# Binding the surface of a hydrogenase maturation protease

The binder covers a stretch of helices and loops where exposed hydrophobic side chains lie among charged ones. This surface belongs to a hydrogenase maturation protease from a Deltaproteobacteria bacterium, and the binder is a 78-residue miniprotein that meets it with two helices. All structures and binding outcomes here are predictions from modeled interfaces, not measurements.

Target sequence: MTRPEPARIVCIGNRFVEADALGPRVFDRLSAQALPRGVAVIDGGTRGPDLLSECDGARRIVFVDALRGFGPPGEVVRLSEVDADLGPTDHGAGLPWLLRALPLAFDPAPDACVVGADGAPDDALCARVAAAALAAIRASGGAP

Starting binder: QMAKFGYSRAEVVQKIKEMLMEDFMKLYEARVKKAGGPKGVKMEITPESIEEDFRRIDAAFEVMDQREQRAREEAARQ

Backbone model:
Amino acid sequence: MTRPEPARIVCIGNRFVEADALGPRVFDRLSAQALPRGVAVIDGGTRGPDLLSECDGARRIVFVDALRGFGPPGEVVRLSEVDADLGPTDHGAGLPWLLRALPLAFDPAPDACVVGADGAPDDALCARVAAAALAAIRASGGAP
Amino acid sequence: QMAKFGYSRAEVVQKIKEMLMEDFMKLYEARVKKAGGPKGVKMEITPESIEEDFRRIDAAFEVMDQREQRAREEAARQ
Repeated sequence: MTRPEPARIVCIGNRFVEADALGPRVFDRLSAQALPRGVAVIDGGTRGPDLLSECDGARRIVFVDALRGFGPPGEVVRLSEVDADLGPTDHGAGLPWLLRALPLAFDPAPDACVVGADGAPDDALCARVAAAALAAIRASGGAP
Repeated sequence: QMAKFGYSRAEVVQKIKEMLMEDFMKLYEARVKKAGGPKGVKMEITPESIEEDFRRIDAAFEVMDQREQRAREEAARQ
């Protein structure tokens, strides 16, 4: 394949809450650099179900979010769509709902996964998460 | 082109809203079970927050519908 398919890195979180600022800080890092062709980074913030419209047209989506309870603090975790069945939360239409909504809203459904970490989102952690998100966005056999 | 495969846009929107309500009910029932009954069970999700989420779902589909309409209009001019 010589032309990359549309891909999006959607960063989620509240910039003003330290424990929830991973996504916004990764967004800042990725938006300050050149991205592979076909890749866009989206400032998802705390938009919730509004983000469905940002998923339209993508073949691959990586969501970047703080992930508590999936590994030791400071370690990057990647969850496939299947592994990211996070169940309902008491915070309403969040990432778990969005992941389940994608195959209903879109045909074909985008190939989605989640990349994140627990712990303080210092510069070193944000750099590792950004790198993992870029690695996850690459299509097999299509990207250098 | 969500409706192309047997579901209308309205049906898709309704299913997605129903999925949100199902999530709320699962959480509520789990809390009732843990508490040994409904008395004193508290939920951060409220009727108001659900209605706001429904408005946001409607807005997302409206944006996508507008994009689709503009694309159809542009294609028709060519």

Binder helix 1 lies along the target's Trp97, Arg100 and Leu104, while helix 2 crosses its Pro49, Asp50 and Ser53. Each variant is built on and compared with the current lead, initially the starting binder.

## The contacts of both helices

What follows from I16W + D23S? Binder Ile16 nestles among target Trp97, Ala101, Leu104 and Ala105, and binder Asp23 touches target Pro88 and forms a salt bridge with Arg100.

Result: The pair is predicted to diminish binding sharply, leaving no reliable pose. Tryptophan may overfill the site, while serine gives up the charge pairing.

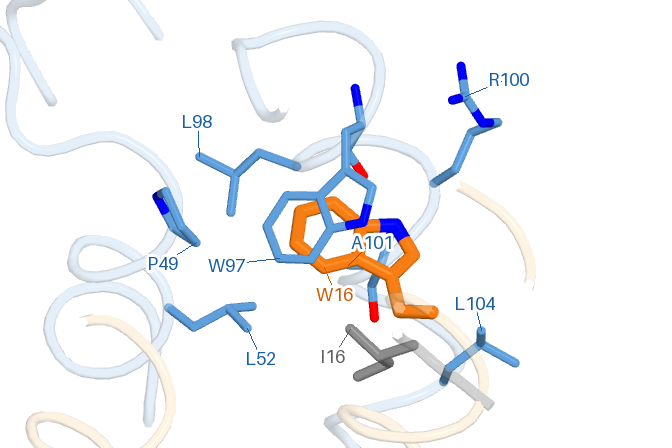
I16W overlaid on the earlier pose near target Trp97, Ala101 and Leu104, with the old side chain gray, the new one orange and target residues blue. The close-ups each come from a single predicted structure, whose polar contacts are dashed; the description keeps to bonds found in a majority of the models.

How does A3N + D23Q + M64I fare? Binder Ala3 has no lasting contact, Asp23 pairs with target Arg100, and binder Met64 touches target Leu52, Ser53, Asp56 and Phe106.

Result: This variant is predicted to boost binding and becomes the current lead. Asn3 hydrogen-bonds to the backbone of target Leu104. Gln23 lies against target Ala93, Pro96 and Trp97 and hydrogen-bonds to Arg100, while Ile64 keeps all the old partners but Leu52. The added contacts may outweigh the lost salt bridge, though no single replacement can be credited.

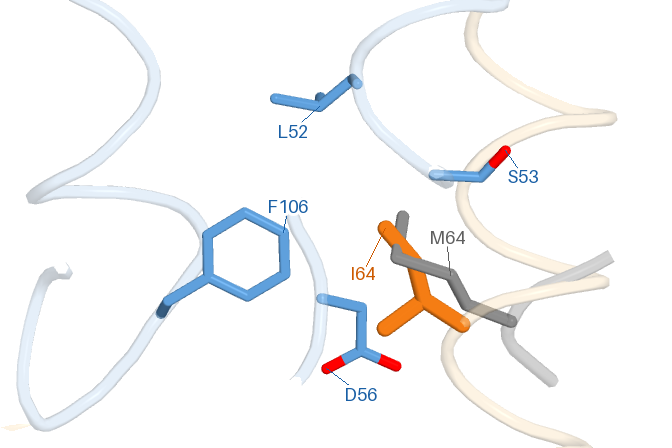
M64I beside target Leu52, Ser53, Asp56 and Phe106.

What does L20I + V63L do? Binder Leu20 rests against target Ala93 and Trp97, and binder Val63 against target Ser53.

Result: It is predicted to diminish binding. Both positions keep their partners, but binder Tyr7 loses target Leu104 and binder Phe24 loses target Gly92. Altered side-chain shapes may shift the fit.

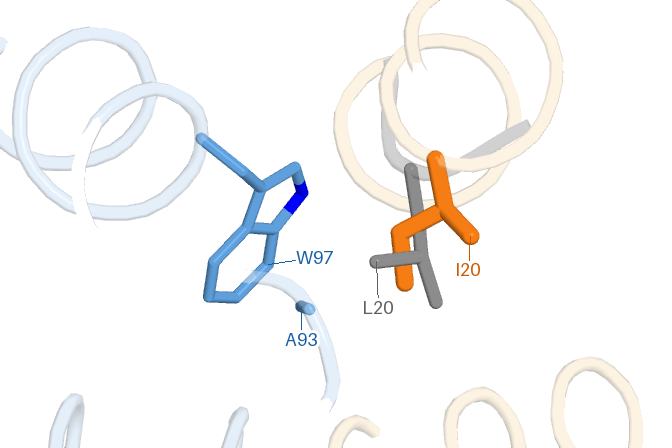
L20I beside target Ala93 and Trp97.

## Around target Pro49, Asp50 and Trp97

What happens with R56E + F61E? Binder Arg56 touches target Pro49 and forms a salt bridge with Asp50, while binder Phe61 contacts target Leu52 and Ala105.

Result: Predicted binding is greatly diminished, and no dependable complex emerges. Burying a charge where phenylalanine met nonpolar residues is a plausible cause, though this variant cannot separate the replacements.

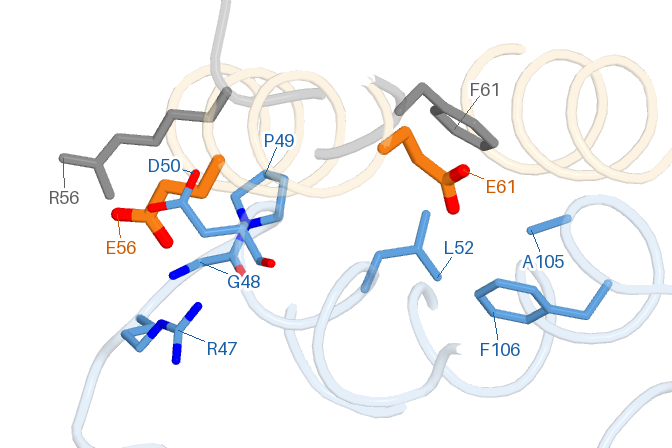
R56E + F61E overlaid on the earlier pose near target Pro49, Asp50, Leu52 and Ala105.

Where does Y7Q + V12L + Q23L lead? Binder Tyr7 and Val12 touch target Leu104, and binder Gln23 lies by target Trp97 and hydrogen-bonds to Arg100.

Result: The combination is predicted to diminish binding. Leu12 retains its contact, but Gln7 has none, and Leu23 touches target Arg100 without hydrogen bonding. Binder Asn3 and Phe5 also leave target Leu104, suggesting a looser fit.

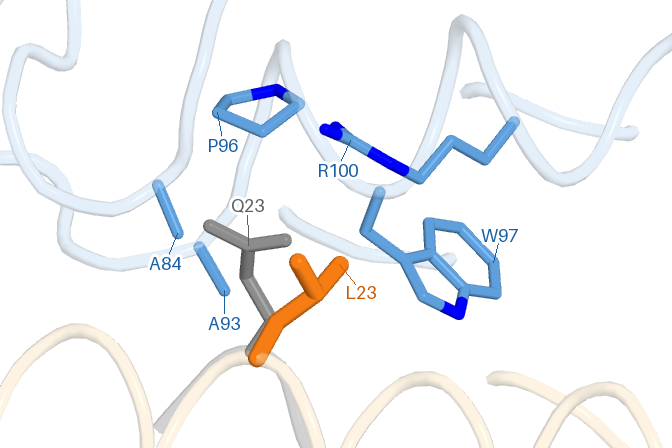
Q23L among target Ala93, Pro96, Trp97 and Arg100.

How does the binder respond to L20A + Q23L + I57E? All three original residues touch target Trp97, with binder Ile57 also reaching target Pro49.

Result: The model finds no convincing pose, and the variant is predicted to diminish binding severely. Shrinking one hydrophobic neighbor of the tryptophan and charging another probably undermines its burial.

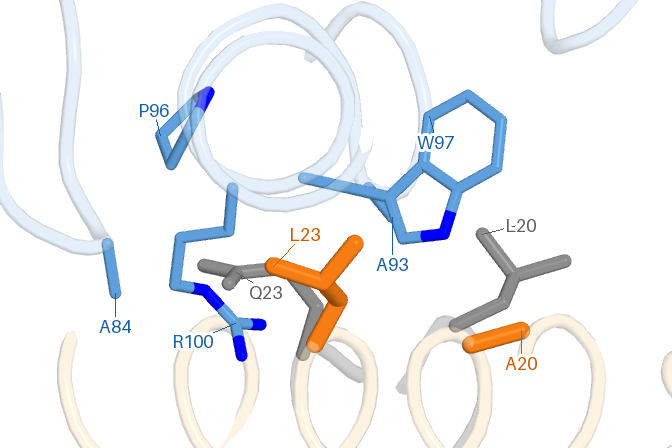
Q23L and L20A overlaid on the earlier pose near target Ala93, Trp97 and Arg100.

What is the effect of A60E + E68S? Binder Ala60 sits against target Asp50, and binder Glu68 lies near the like-charged target Asp56.

Result: Together they are predicted to diminish binding. Glu60 hydrogen-bonds to target Ser53 but brings its charge close to Asp50, and Ser68 makes no lasting contact. Crowding and repulsion at position 60 may outweigh the gains, which include a salt bridge from binder Arg67 to target Asp56.

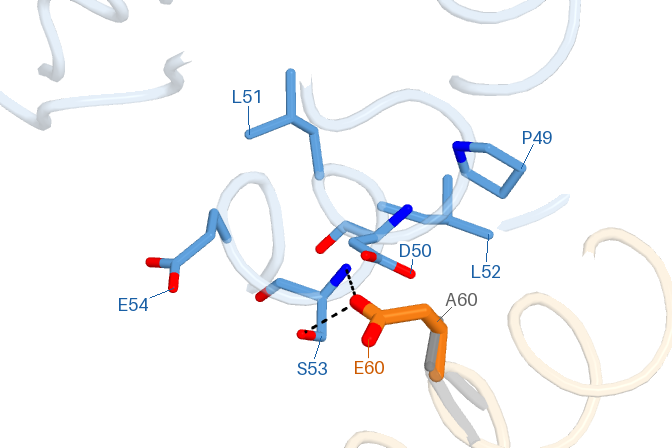
A60E beside target Asp50, Leu52 and Ser53.

What comes of F5A + L20P + R56L? Binder Phe5 touches target Leu104, binder Leu20 meets target Ala93 and Trp97, and binder Arg56 pairs with target Asp50.

Result: These replacements are predicted to diminish binding drastically, with no trustworthy pose. Proline probably disrupts helix 1 where it meets the tryptophan, although the other two may contribute.

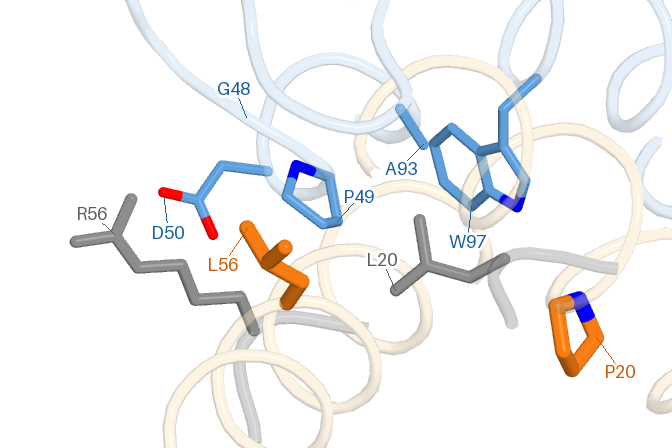
R56L and L20P overlaid on the earlier pose near target Pro49, Asp50, Ala93 and Trp97.

How does M19L + R56E compare? Binder Met19 touches target Arg100, and binder Arg56 contacts target Pro49 and forms its salt bridge with Asp50.

Result: The pair is predicted to boost binding, making this the current lead. Leu19 reaches target Leu104 as well as Arg100. Glu56 fits against target Gly48, Pro49 and Asp50 and hydrogen-bonds to the Asp50 backbone, perhaps offsetting their like charges. Binder Asn3, Tyr7 and Val12 lose target Leu104. Credit cannot be divided, but tolerance of Glu56 points to F61E as the earlier problem.

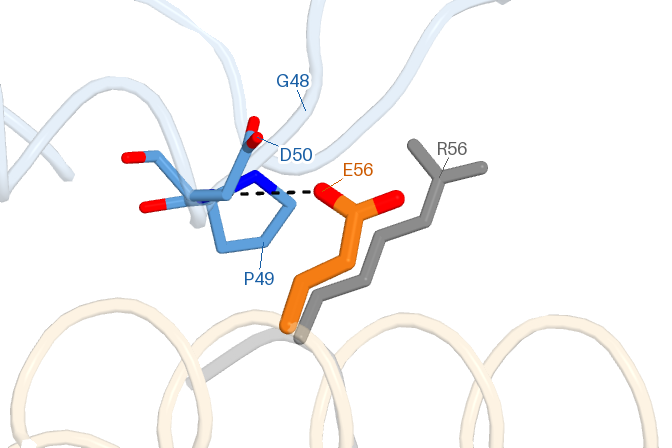
R56E beside target Gly48, Pro49 and Asp50.

## Target Arg100 and the edges of the interface

What does L19M + K26Q + I64K bring? Binder Leu19 touches target Arg100 and Leu104. Binder Lys26 meets target Ala84 near the like-charged Arg100, and binder Ile64 contacts target Ser53, Asp56 and Phe106.

Result: This set is predicted to diminish binding. Met19 adds target Ala101, but Gln26 only grazes target Pro88 and Lys64 retains only Phe106. Binder Ala60 and Val63 also lose contacts, so helix 2 may sit less snugly.

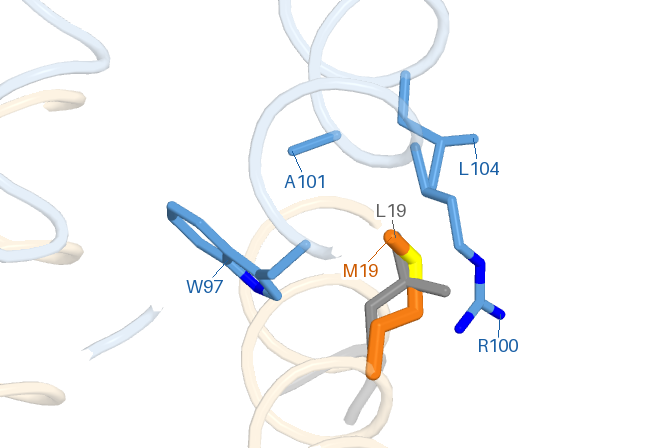
L19M among target Trp97, Arg100, Ala101 and Leu104.

What if the same positions, with the same starting contacts, receive L19F + K26E + I64L?

Result: Binding is predicted to be strongly diminished. Phe19 keeps its partners, Glu26 merely brushes target Pro88 and Arg100, and Leu64 loses target Ser53. Binder Ile16 leaves target Ala105, and binder Glu56 leaves target Asp50. The bulkier ring or the altered branching at 64 may displace the helices.

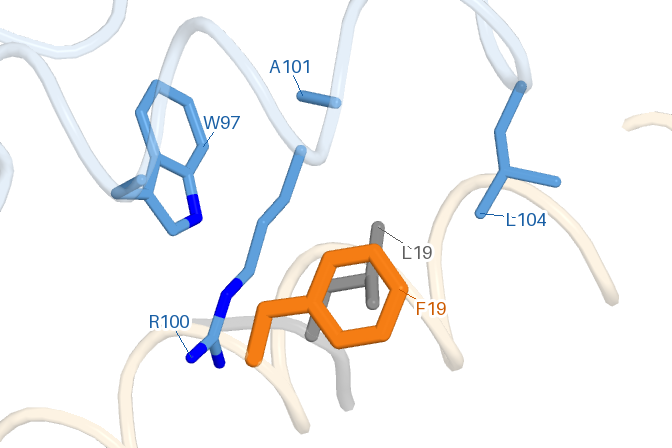
L19F among target Trp97, Arg100, Ala101 and Leu104.

How does E22L + E44T + F61R turn out? Binder Glu22 forms a salt bridge with target Arg100, binder Glu44 has no lasting contact, and binder Phe61 touches target Leu52 and Ala105.

Result: No credible pose remains, and the variant is predicted to diminish binding greatly. A second charged replacement at 61 suggests that this site needs a nonpolar residue, though the lost salt bridge may matter too.

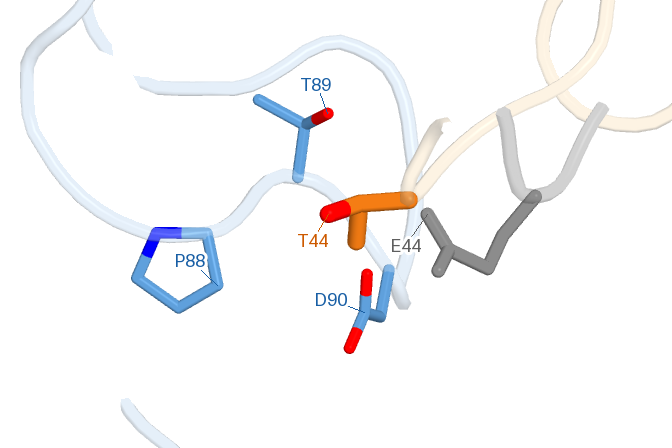
E44T overlaid on the earlier pose near target Pro88, Thr89 and Asp90.

What follows from K33A + K42E, at two binder lysines without lasting target contacts?

Result: Predicted binding is essentially unchanged, and the current lead stays. Neither new residue engages the target, which probably explains the tolerance.

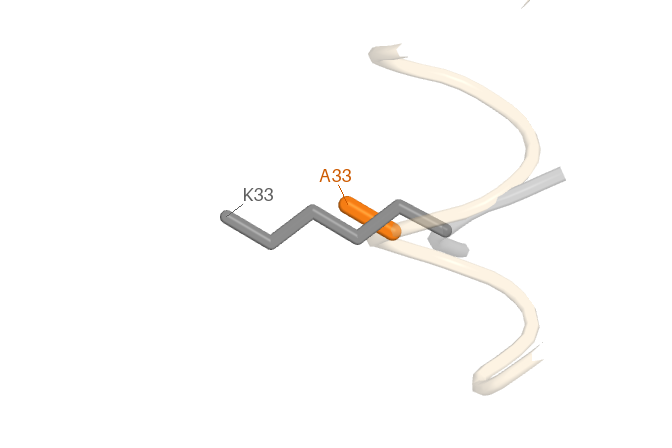
K33A, with no target residue close enough to be drawn.

What happens with I16M + L20M + E22R? Binder Ile16 and Leu20 flank target Trp97, and binder Glu22 pairs with target Arg100.

Result: The trio is predicted to diminish binding. Both methionines preserve the old contacts, and Met20 adds target Pro49, but Arg22 loses the salt bridge. That loss is a likely cause, possibly compounded by methionine's flexibility.

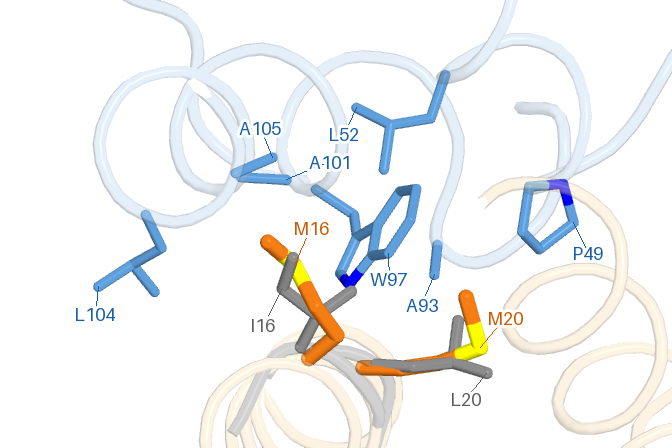
I16M and L20M near target Pro49, Ala93, Trp97 and Leu104.

How does L19N + V63I + E68W fare? Binder Leu19 touches target Arg100 and Leu104, binder Val63 touches target Ser53, and binder Glu68 lies near target Asp56.

Result: It is predicted to diminish binding substantially. Ile63 keeps its contact and Trp68 hydrogen-bonds to target Asp56, but Asn19 only skims target Trp97, Arg100 and Leu104. A short polar side chain probably covers this patch poorly.

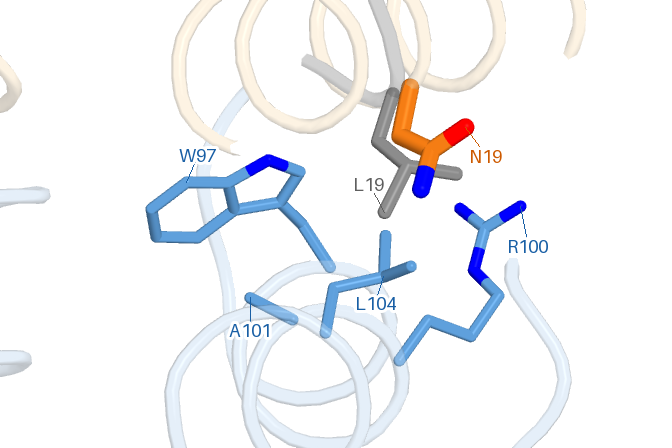
L19N near target Trp97, Arg100 and Leu104.

## Along helix 1 and the N-terminal loop

What is the effect of E29R + R31L? Neither binder residue has a lasting target contact in the current lead.

Result: The pair is predicted to diminish binding. Arg29 stays clear of the target, and Leu31 just grazes its Gly87, so the contacts do not explain the decline.

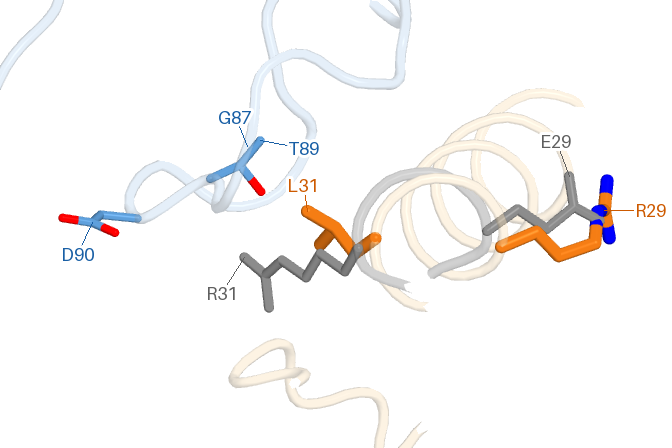
R31L and E29R near target Gly87, Thr89 and Asp90.

What about M2R + R31L, again at binder positions that do not engage the target?

Result: Predicted binding stays about level, and the current lead is kept. Neither replacement forms a lasting contact. This casts suspicion on E29R in the previous variant without proving its role.

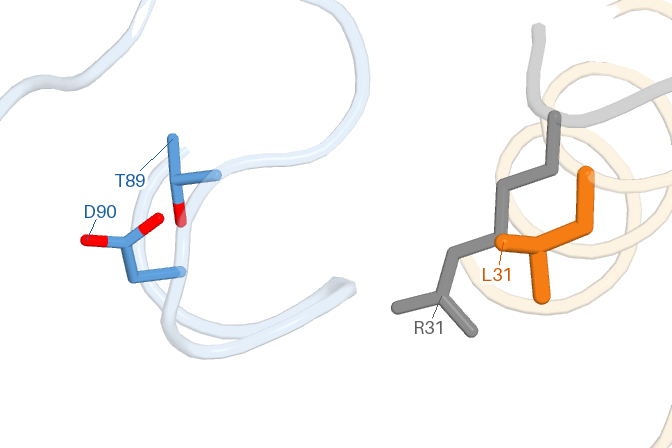
R31L near target Thr89 and Asp90.

What does L20I + E29R do? Binder Leu20 lies against target Ala93 and Trp97, while binder Glu29 has no target partner.

Result: This variant is predicted to diminish binding. Ile20 keeps both partners and Arg29 gains none, but binder Gln23 loses target Trp97 and binder Lys26 loses target Ala84. Isoleucine's branching may disturb its neighbors, though both replacements have appeared in other weakened variants and either could be responsible.

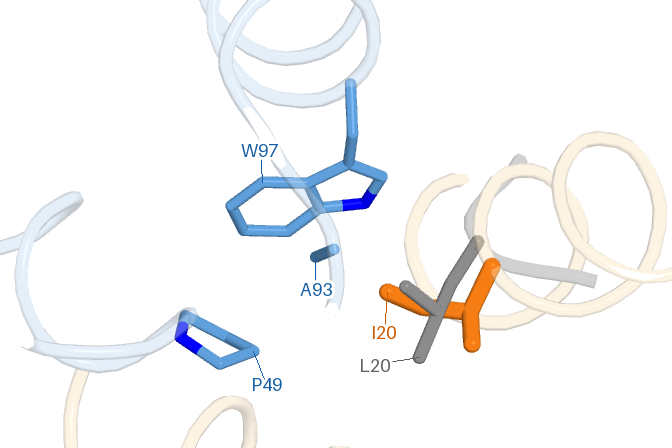
L20I beside target Pro49, Ala93 and Trp97.

## What the target wants from a binder

The best design carries A3N + M19L + D23Q + R56E + M64I. It has a confidently modeled interface and is predicted to boost binding greatly over the start.

Final binder: QMNKFGYSRAEVVQKIKELLMEQFMKLYEARVKKAGGPKGVKMEITPESIEEDFREIDAAFEVIDQREQRAREEAARQ

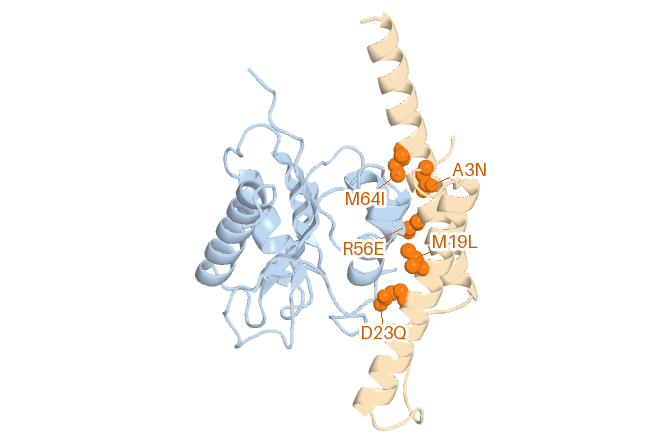
The final complex, with the target pale blue, the binder pale orange and side chains that differ from the start as orange spheres.

Because replacements always came in groups, individual preferences are inferences. The predictions favor a hydrophobic center, with binder Ile16, Leu20 and Ile57 around target Trp97, binder Leu19 against target Leu104, and binder Phe61 against target Leu52 and Ala105. Shape appears to matter, since even similar hydrophobic replacements occur in weaker variants.

Around that center, they favor binder Glu22 paired with target Arg100 and a neutral Gln23 beside target Pro96 and Trp97. On helix 2, they favor a small residue at 60 and isoleucine at 64, near target Ser53. Binder position 56 accepts glutamate, which bonds to the backbone of target Asp50, so that salt bridge appears dispensable.

The predictions argue against charges at binder positions 57 and 61, bulky rings at 16 and 19, a short polar residue at 19, alanine or proline at 20, and, less clearly, arginine at 29. Binder positions 2, 31, 33 and 42 appear to leave room for change.